# Antibody Changes Against a Bacterial SRPBCC Domain

The target is an SRPBCC domain-containing protein from Bacteria, and the binder is an antibody Fv with a heavy and a light chain, each numbered sequentially.

Target sequence: MKSLSSEIQIGAPIDLVWKVLTDFANWKDWNPMVTRAEGDAAVGSKLRITMRGPDGKDAMKYEANVITSSAPKSFRWRATAMAGFMLTNDRVFELREEDGRTVFTNREEFKGLMLPLFSGKMSEFVVPMLEEMNKALKAKAEGKS

Starting design: VH: DVQLQESGPGLVKPSQSLSLTCSVTGYSDEFFVDYNWIRQFPGNKLEWMGYIDYLGYTRYNPSLKNRVSITRDTSKNQFFLKLNSVTAEDTARYYCTRQQGAITYWGQGTLVTVSA VL: DIVMTQSQKFMSTSVGDRVSITCKASQNVDSYLAWYQQKPGQSPKLLIYSASSRHTGVPDRFTGSGSGTDFTLTINNMKSEDLADYFCQQDKSLPMTFGAGTKLELK

Every structure and every shift in binding described here is a model's prediction; none has been observed experimentally.

## Heavy Phe31Tyr + Tyr57Leu + Gln99Tyr

The starting design is the first parent. Its heavy Phe31 packs against the target's Met60, Ala81 and Leu87, Tyr57 rests on Pro54, and Gln99 only grazes Lys121. All three change together. The predicted binding verdict is worsened, and the parent stands. The model settles on no reliable pose, so new contacts cannot be read. One possible reason is that Tyr31 brings a polar hydroxyl to a greasy patch.

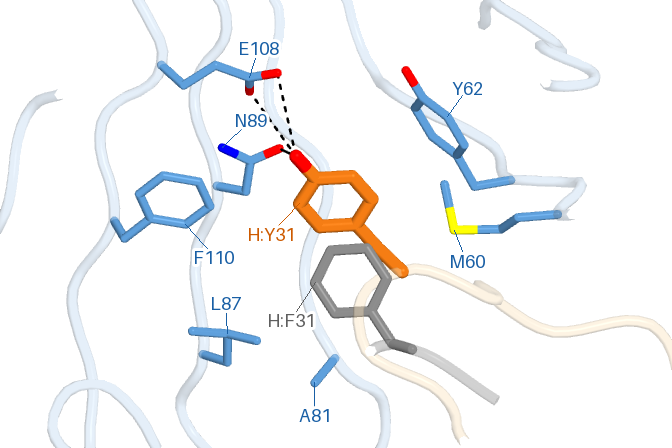
Heavy Phe31Tyr, with the old side chain in gray, the new one in orange and target residues including Met60, Ala81 and Leu87 in blue. In every panel, a dashed line is a polar contact in that particular model; the description keeps to bonds found in a majority of the models.

## Heavy Gly56Pro + Gln99Arg

In the same parent, heavy Gly56 lies near the target's Pro54 and Gln99 near Lys121, both with slight contact. This round replaces them with proline and arginine. Predicted affinity is diminished versus the parent, which is kept. The variant's placement is too uncertain to interpret. Arg99 may be unwelcome because it brings positive charge towards the target's Lys121.

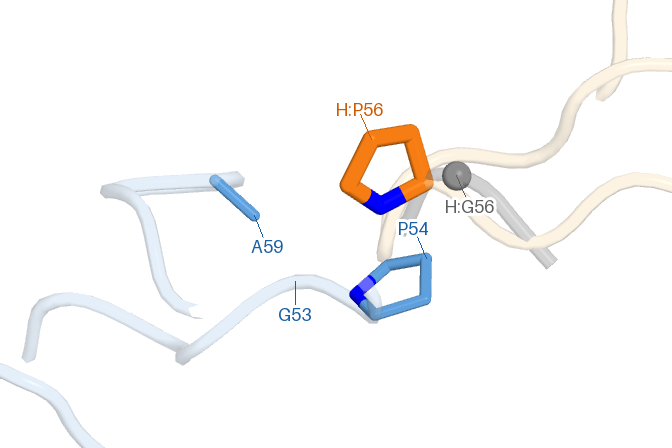
Heavy Gly56Pro near the target's Gly53, Pro54 and Ala59.

## Heavy Gly101Gln + light Tyr49Asp

Heavy Gly101 has marginal contact with the target's Leu117 and Phe118, while light Tyr49 packs on Leu117. The changes introduce a longer polar side chain and a charged one. Here the pair is predicted to lower binding, and the starting design remains the parent. No dependable arrangement emerges. Asp49 is probably a poor substitute for an aromatic ring beside greasy Leu117.

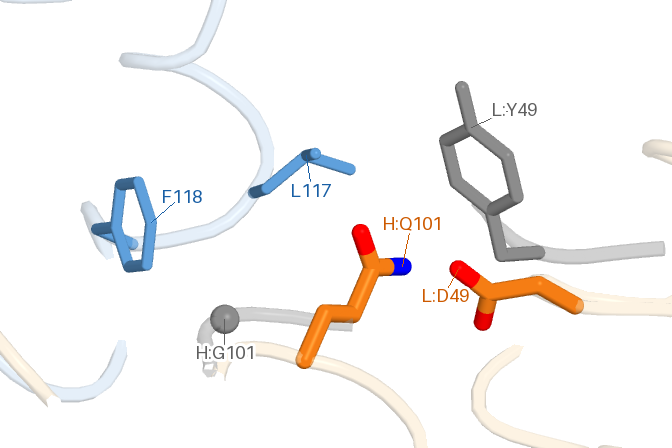
Heavy Gly101Gln and light Tyr49Asp near the target's Leu117 and Phe118.

## Heavy Tyr51Arg + light Tyr32Ile + light Tyr49Phe

Heavy Tyr51 sits at the edge of the target's Phe125. Light Tyr32 packs on Gly120, and light Tyr49 on Leu117. The predicted verdict for the three changes is worsened binding, so none is carried forward. The computed complex is again unreliable. Arg51 may contribute by placing a positive charge near aromatic Phe125, but the round cannot separate it from the light-chain changes.

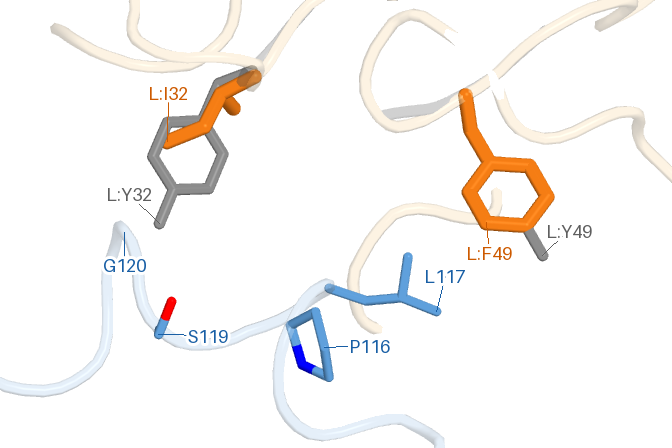
Light Tyr32Ile and Tyr49Phe, laid onto the parent's pose, near the target's Pro116, Leu117, Ser119 and Gly120.

## Heavy Asp29Tyr + Gly56Ile + light Tyr32Ala

In the parent, the side chain of heavy Asp29 hydrogen-bonds to the backbone of the target's Met82 and also packs on that residue. Heavy Gly56 lies close to Pro54, and light Tyr32 packs on Gly120. With all three replaced, affinity is predicted to fall below the parent's, and the parent is retained. The model gives no trustworthy binding mode. Ala32 may simply be too small to replace tyrosine's contact surface.

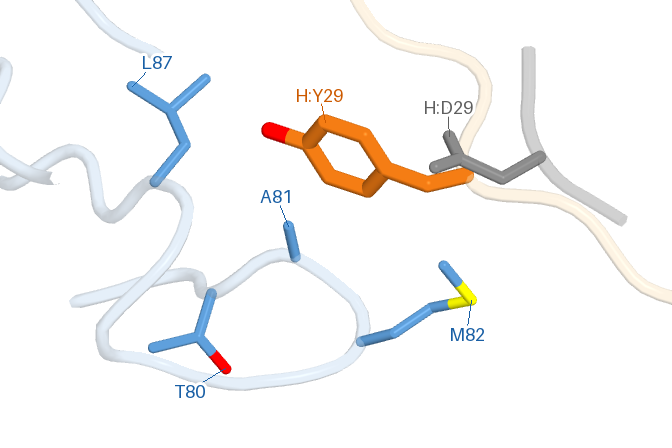
Heavy Asp29Tyr near the target's Thr80, Ala81, Met82 and Leu87.

## Heavy Asp29Ile + Asp34Phe + Tyr54Phe

Asp29 is changed again, now to isoleucine. Asp34, which forms a salt bridge with the target's Lys121, becomes phenylalanine, as does Tyr54, which packs on Met60. Here the three changes are predicted to keep binding about steady, and the parent stays in place.

Ile29 packs on Met82 and Met114, Phe34 on Phe125, and Phe54 on Met60 and Phe125. Elsewhere, heavy Phe32 reaches Val126, Leu55 reaches Met60, and Gly101 gains a backbone hydrogen bond with Leu117, while Gln100 loses Met82. The new greasy contacts perhaps offset the lost salt bridge and hydrogen bond.

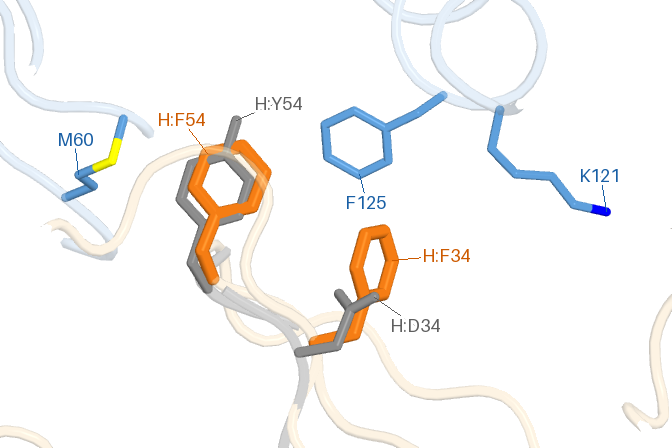
Heavy Asp34Phe and Tyr54Phe near the target's Met60, Lys121 and Phe125.

## Heavy Phe32Tyr + Tyr51Trp + Tyr54His

Still in the starting design, heavy Phe32 packs on the target's Leu87, Phe110 and Phe118, Tyr51 skirts Phe125, and Tyr54 packs on Met60. The predicted binding verdict for the new trio is improved, by a large margin, and the variant becomes the parent.

The pose shifts. Tyr32 now packs on Met60, Phe110, Phe118 and Lys121. His54 packs on Met60, Lys121 and Phe125, and shares a backbone hydrogen bond with Met60. Trp51 has no steady contact. Phe31 gains Ala79 and Asn89, and Tyr57 gains Phe125. The broader contact may help, but no single change can be credited.

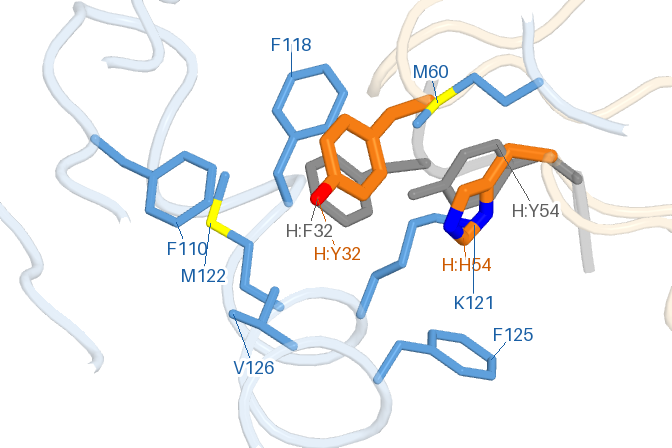
Heavy Phe32Tyr and Tyr54His near target residues including Met60, Phe110, Lys121 and Phe125.

## Heavy Phe31Val + Tyr57Gly

In the new parent, heavy Phe31 packs on the target's Met60, Tyr62, Ala79, Ala81, Leu87 and Asn89, and Tyr57 on Pro54 and Phe125. Both side chains are cut down. Predicted affinity is greatly diminished versus the parent, which is kept. No pose is secure enough to describe. The likely cost is lost surface: valine is smaller than phenylalanine, and glycine has no side chain to pack.

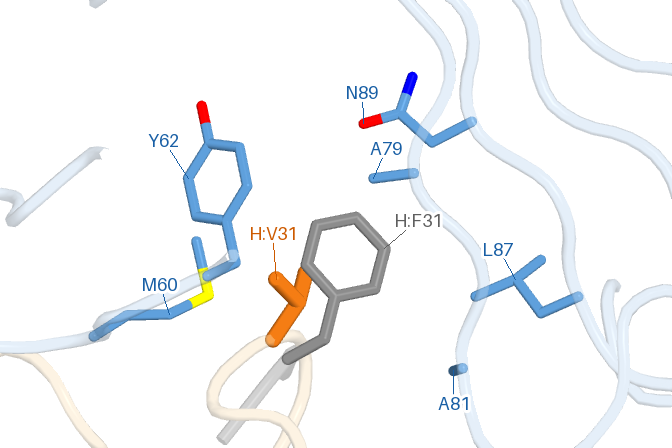
Heavy Phe31Val, laid onto the parent's pose, near target residues including Met60, Tyr62, Ala79 and Leu87.

## Heavy Tyr57Met + Gln100Tyr

Tyr57, resting on the target's Pro54 and Phe125, becomes methionine. Gln100, packed on Met82 and Phe118, becomes tyrosine. Here the pair is predicted to lower binding sharply, and neither change is retained. The variant's position is unresolved. Methionine is greasy but lacks tyrosine's aromatic ring, which may matter beside Pro54 and Phe125.

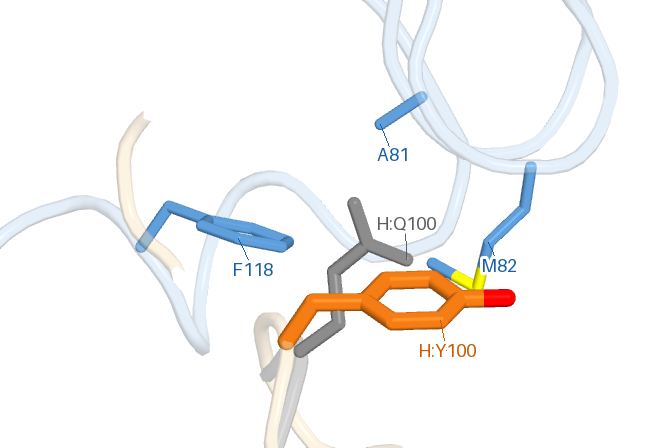
Heavy Gln100Tyr, laid onto the parent's pose, near the target's Ala81, Met82 and Phe118.

## Heavy Tyr57Thr + light Tyr32Phe

Heavy Tyr57 keeps the contacts just described. Light Tyr32 now packs on the target's Leu117, and its side chain hydrogen-bonds to the backbone of Pro116. The predicted verdict for this pair is much worsened binding, leaving the parent unchanged. The contacts that replace these are unclear. Phe32 keeps the ring but lacks the hydroxyl, so it cannot make that side-chain hydrogen bond, a plausible part of the loss.

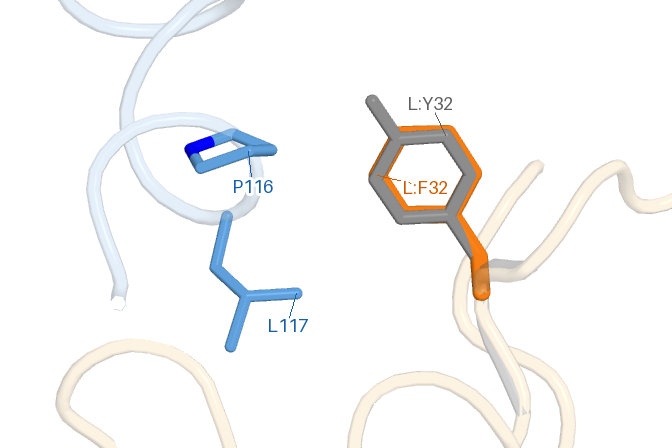
Light Tyr32Phe, laid onto the parent's pose, near the target's Pro116 and Leu117.

## Heavy Asp29Ile + Glu30Leu + Gln100Glu

Heavy Asp29 hydrogen-bonds through its side chain to the backbone of the target's Met82, Glu30 lies near Met60 and Lys61, and Gln100 packs on Met82 and Phe118. With all three changed, affinity is predicted to drop far below the parent's, and the parent holds. The computed placement cannot be trusted. Because Asp29Ile also appears in a round with steady binding, it is not clearly to blame; Glu100 may matter more, putting negative charge beside greasy residues.

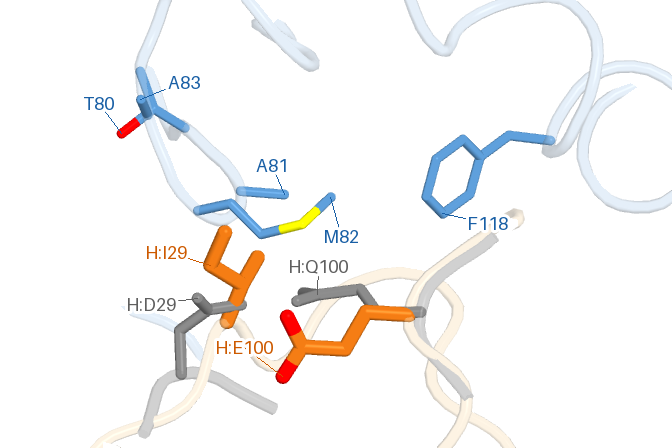
Heavy Asp29Ile and Gln100Glu, laid onto the parent's pose, near target residues including Ala81, Met82 and Phe118.

## Heavy Tyr32Phe + Asp53Asn + His54Tyr

Two positions return to their starting residues. In the parent, Tyr32 packs on the target's Met60, Phe110, Phe118 and Lys121; His54 packs on Met60, Lys121 and Phe125 and has its backbone bond to Met60. Asp53 is only near Lys121 and Phe125. Here the three changes are predicted to raise binding, and they define the next parent.

The pose shifts again. Phe32 packs on Asn89, Phe110 and Met122, Asn53 on Phe125, and Tyr54 on Met60. Leu55 gains Ala59, while Tyr57 gains Gly53 and a side-chain hydrogen bond to the backbone of Arg52. Phe31 loses Asn89, Gln100 loses Phe118, and Arg72 loses a hydrogen bond to the backbone of Asp58. Uncharged Asn53 may sit more easily against Phe125, though its share is not isolated.

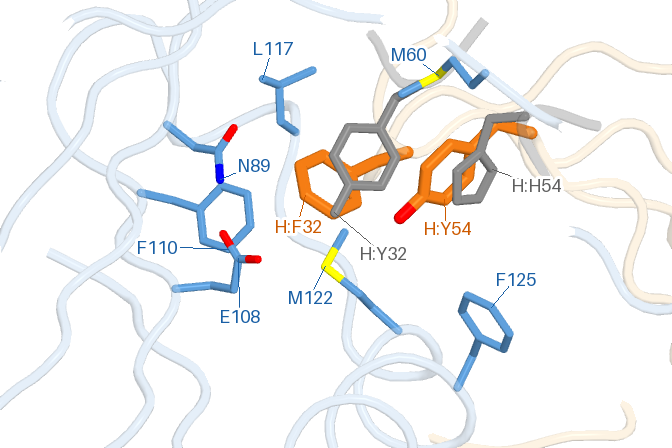
Heavy Tyr32Phe and His54Tyr near target residues including Met60, Asn89, Phe110, Met122 and Phe125.

## Heavy Tyr57Asp + light Ser93His + light Met96Glu

In this parent, heavy Tyr57 packs on the target's Gly53, Pro54 and Phe125 and hydrogen-bonds to the backbone of Arg52. Light Ser93 lies near Lys121 and Glu124, and light Met96 packs on Lys121. The predicted verdict for the trio is binding worsened by a wide margin, so the parent remains. Its pose is left undetermined. Asp57 is small and charged where a broad aromatic ring had packed, a likely handicap.

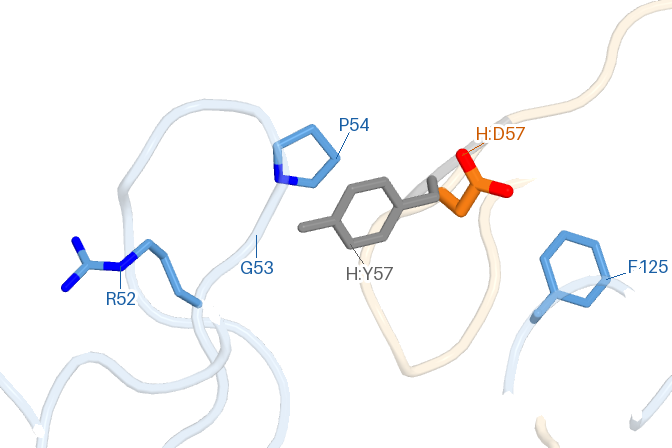
Heavy Tyr57Asp near the target's Arg52, Gly53, Pro54 and Phe125.

## Heavy Asp29Ile + Asn53Tyr + Ala102Tyr

Heavy Asp29 now packs on the target's Ala81, Asn53 on Phe125, and Ala102 shares a backbone hydrogen bond with Pro116. After the changes, predicted affinity is far below the parent's, and the parent is unchanged. No firm complex is obtained. Tyr102 may be too bulky for a position where small alanine sits close to the target.

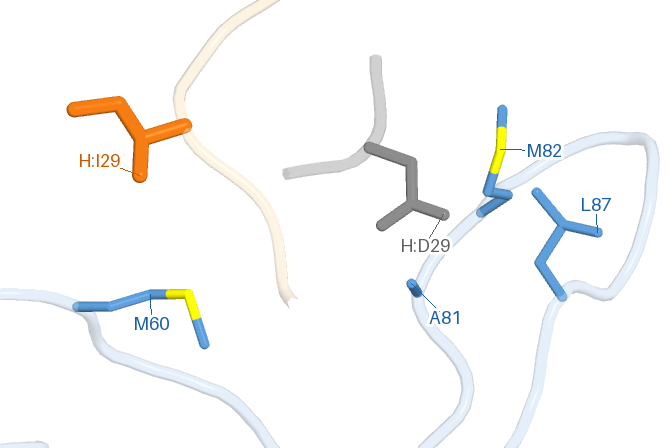
Heavy Asp29Ile, laid onto the parent's pose, near the target's Met60, Ala81, Met82 and Leu87.

## Light Asp91Pro + Leu94Ile

Light Asp91 packs on the target's Lys121 and makes backbone hydrogen bonds with Gly120 and Lys121. Leu94 packs on Lys121 and Glu124, with a backbone hydrogen bond to Glu124. Here the pair is predicted to lower binding severely, and the parent is kept.

The pose moves, and neither new residue holds a steady contact. Heavy Asp29 regains its hydrogen bond to the Met82 backbone, and Phe32 gains Leu87 and Phe118 but loses Asn89. Asn53 loses Phe125, and Leu55 loses Ala59. Rigid proline may disturb the loop's backbone bonding.

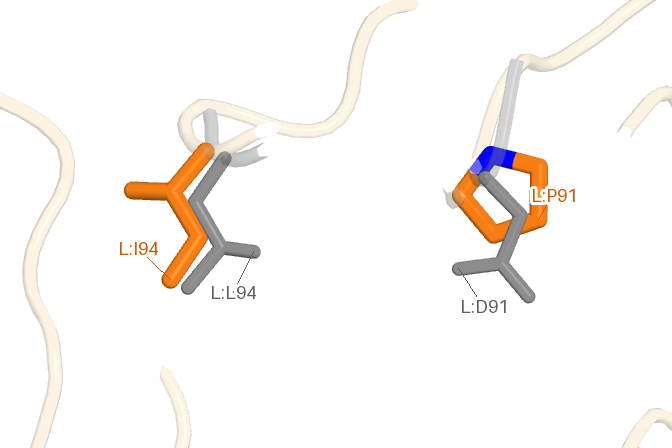
Light Asp91Pro and Leu94Ile, with the parent binder laid onto the new pose and no target residue close enough to be drawn.

## Heavy Trp51Tyr + light Ser93Gln

Heavy Trp51 packs on the target's Phe125, and light Ser93 lies at the margin of Lys121 and Glu124. Position 51 returns to its starting tyrosine, while position 93 gains a longer polar side chain. The predicted binding verdict is improved, and both changes are carried forward. Yet Tyr51 only skims Lys121 and Phe125, and Gln93 touches its neighbours as lightly as serine did. The contacts do not explain the gain.

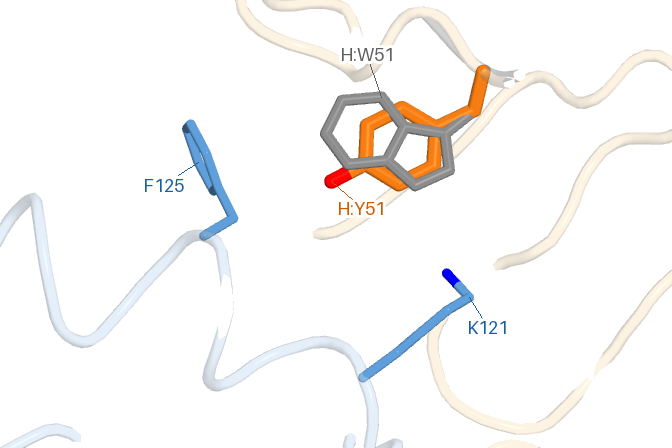
Heavy Trp51Tyr near the target's Lys121 and Phe125.

## The Final Design

This last variant is the best overall, and its binding is predicted to be far stronger than the starting design's. Only heavy Asp53Asn and light Ser93Gln separate the two sequences, since heavy positions 32, 51 and 54 have returned to their original residues.

Final design: VH: DVQLQESGPGLVKPSQSLSLTCSVTGYSDEFFVDYNWIRQFPGNKLEWMGYINYLGYTRYNPSLKNRVSITRDTSKNQFFLKLNSVTAEDTARYYCTRQQGAITYWGQGTLVTVSA VL: DIVMTQSQKFMSTSVGDRVSITCKASQNVDSYLAWYQQKPGQSPKLLIYSASSRHTGVPDRFTGSGSGTDFTLTINNMKSEDLADYFCQQDKQLPMTFGAGTKLELK

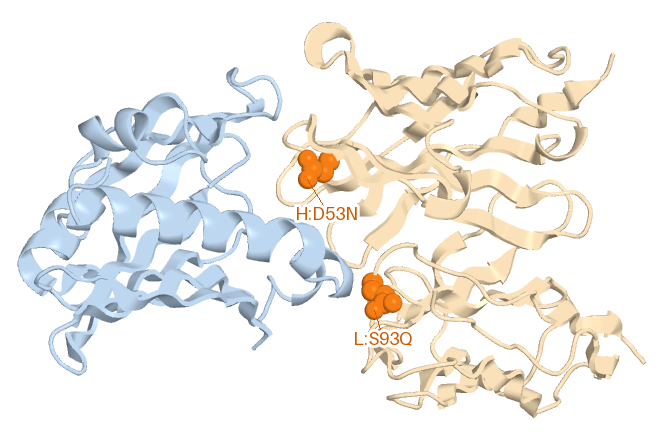
The whole final complex, with the target in pale blue, the binder in pale orange and the side chains that differ from the start as orange spheres.

## What This Target Wants From a Binder

The predictions favor an aromatic, largely greasy heavy-chain surface. Phe31 packs on the target's Met60, Tyr62, Ala79 and Thr88, and both replacements tried there, tyrosine and valine, belong to weakened variants. Tyr57 is the most consistent case: leucine, glycine, methionine, threonine and aspartate all appear in losing rounds, though always with other changes. It is best kept for its packing on Gly53, Pro54 and Phe125 and its hydrogen bond to the Arg52 backbone. Positions 32 and 54 tolerate more than one ring, and Asn53 is a reasonable choice beside Phe125.

Charge is best matched to charge. Heavy Asp34 pairs with Lys121 and Arg59 with Glu124, although Arg59 is never tested and losing Asp34 coincides with steady binding in one combined round.

On the light chain, the predictions favor keeping Tyr32, Tyr49, Asp91 and Leu94, whose replacements appear only in weakened variants. Gln93 is acceptable, for reasons that remain unclear. The changes best avoided are bulk at heavy Ala102, charge at heavy Gln100 or light Tyr49, and proline at light Asp91. Each of these cautions comes from combined changes, so each is a lead to test singly.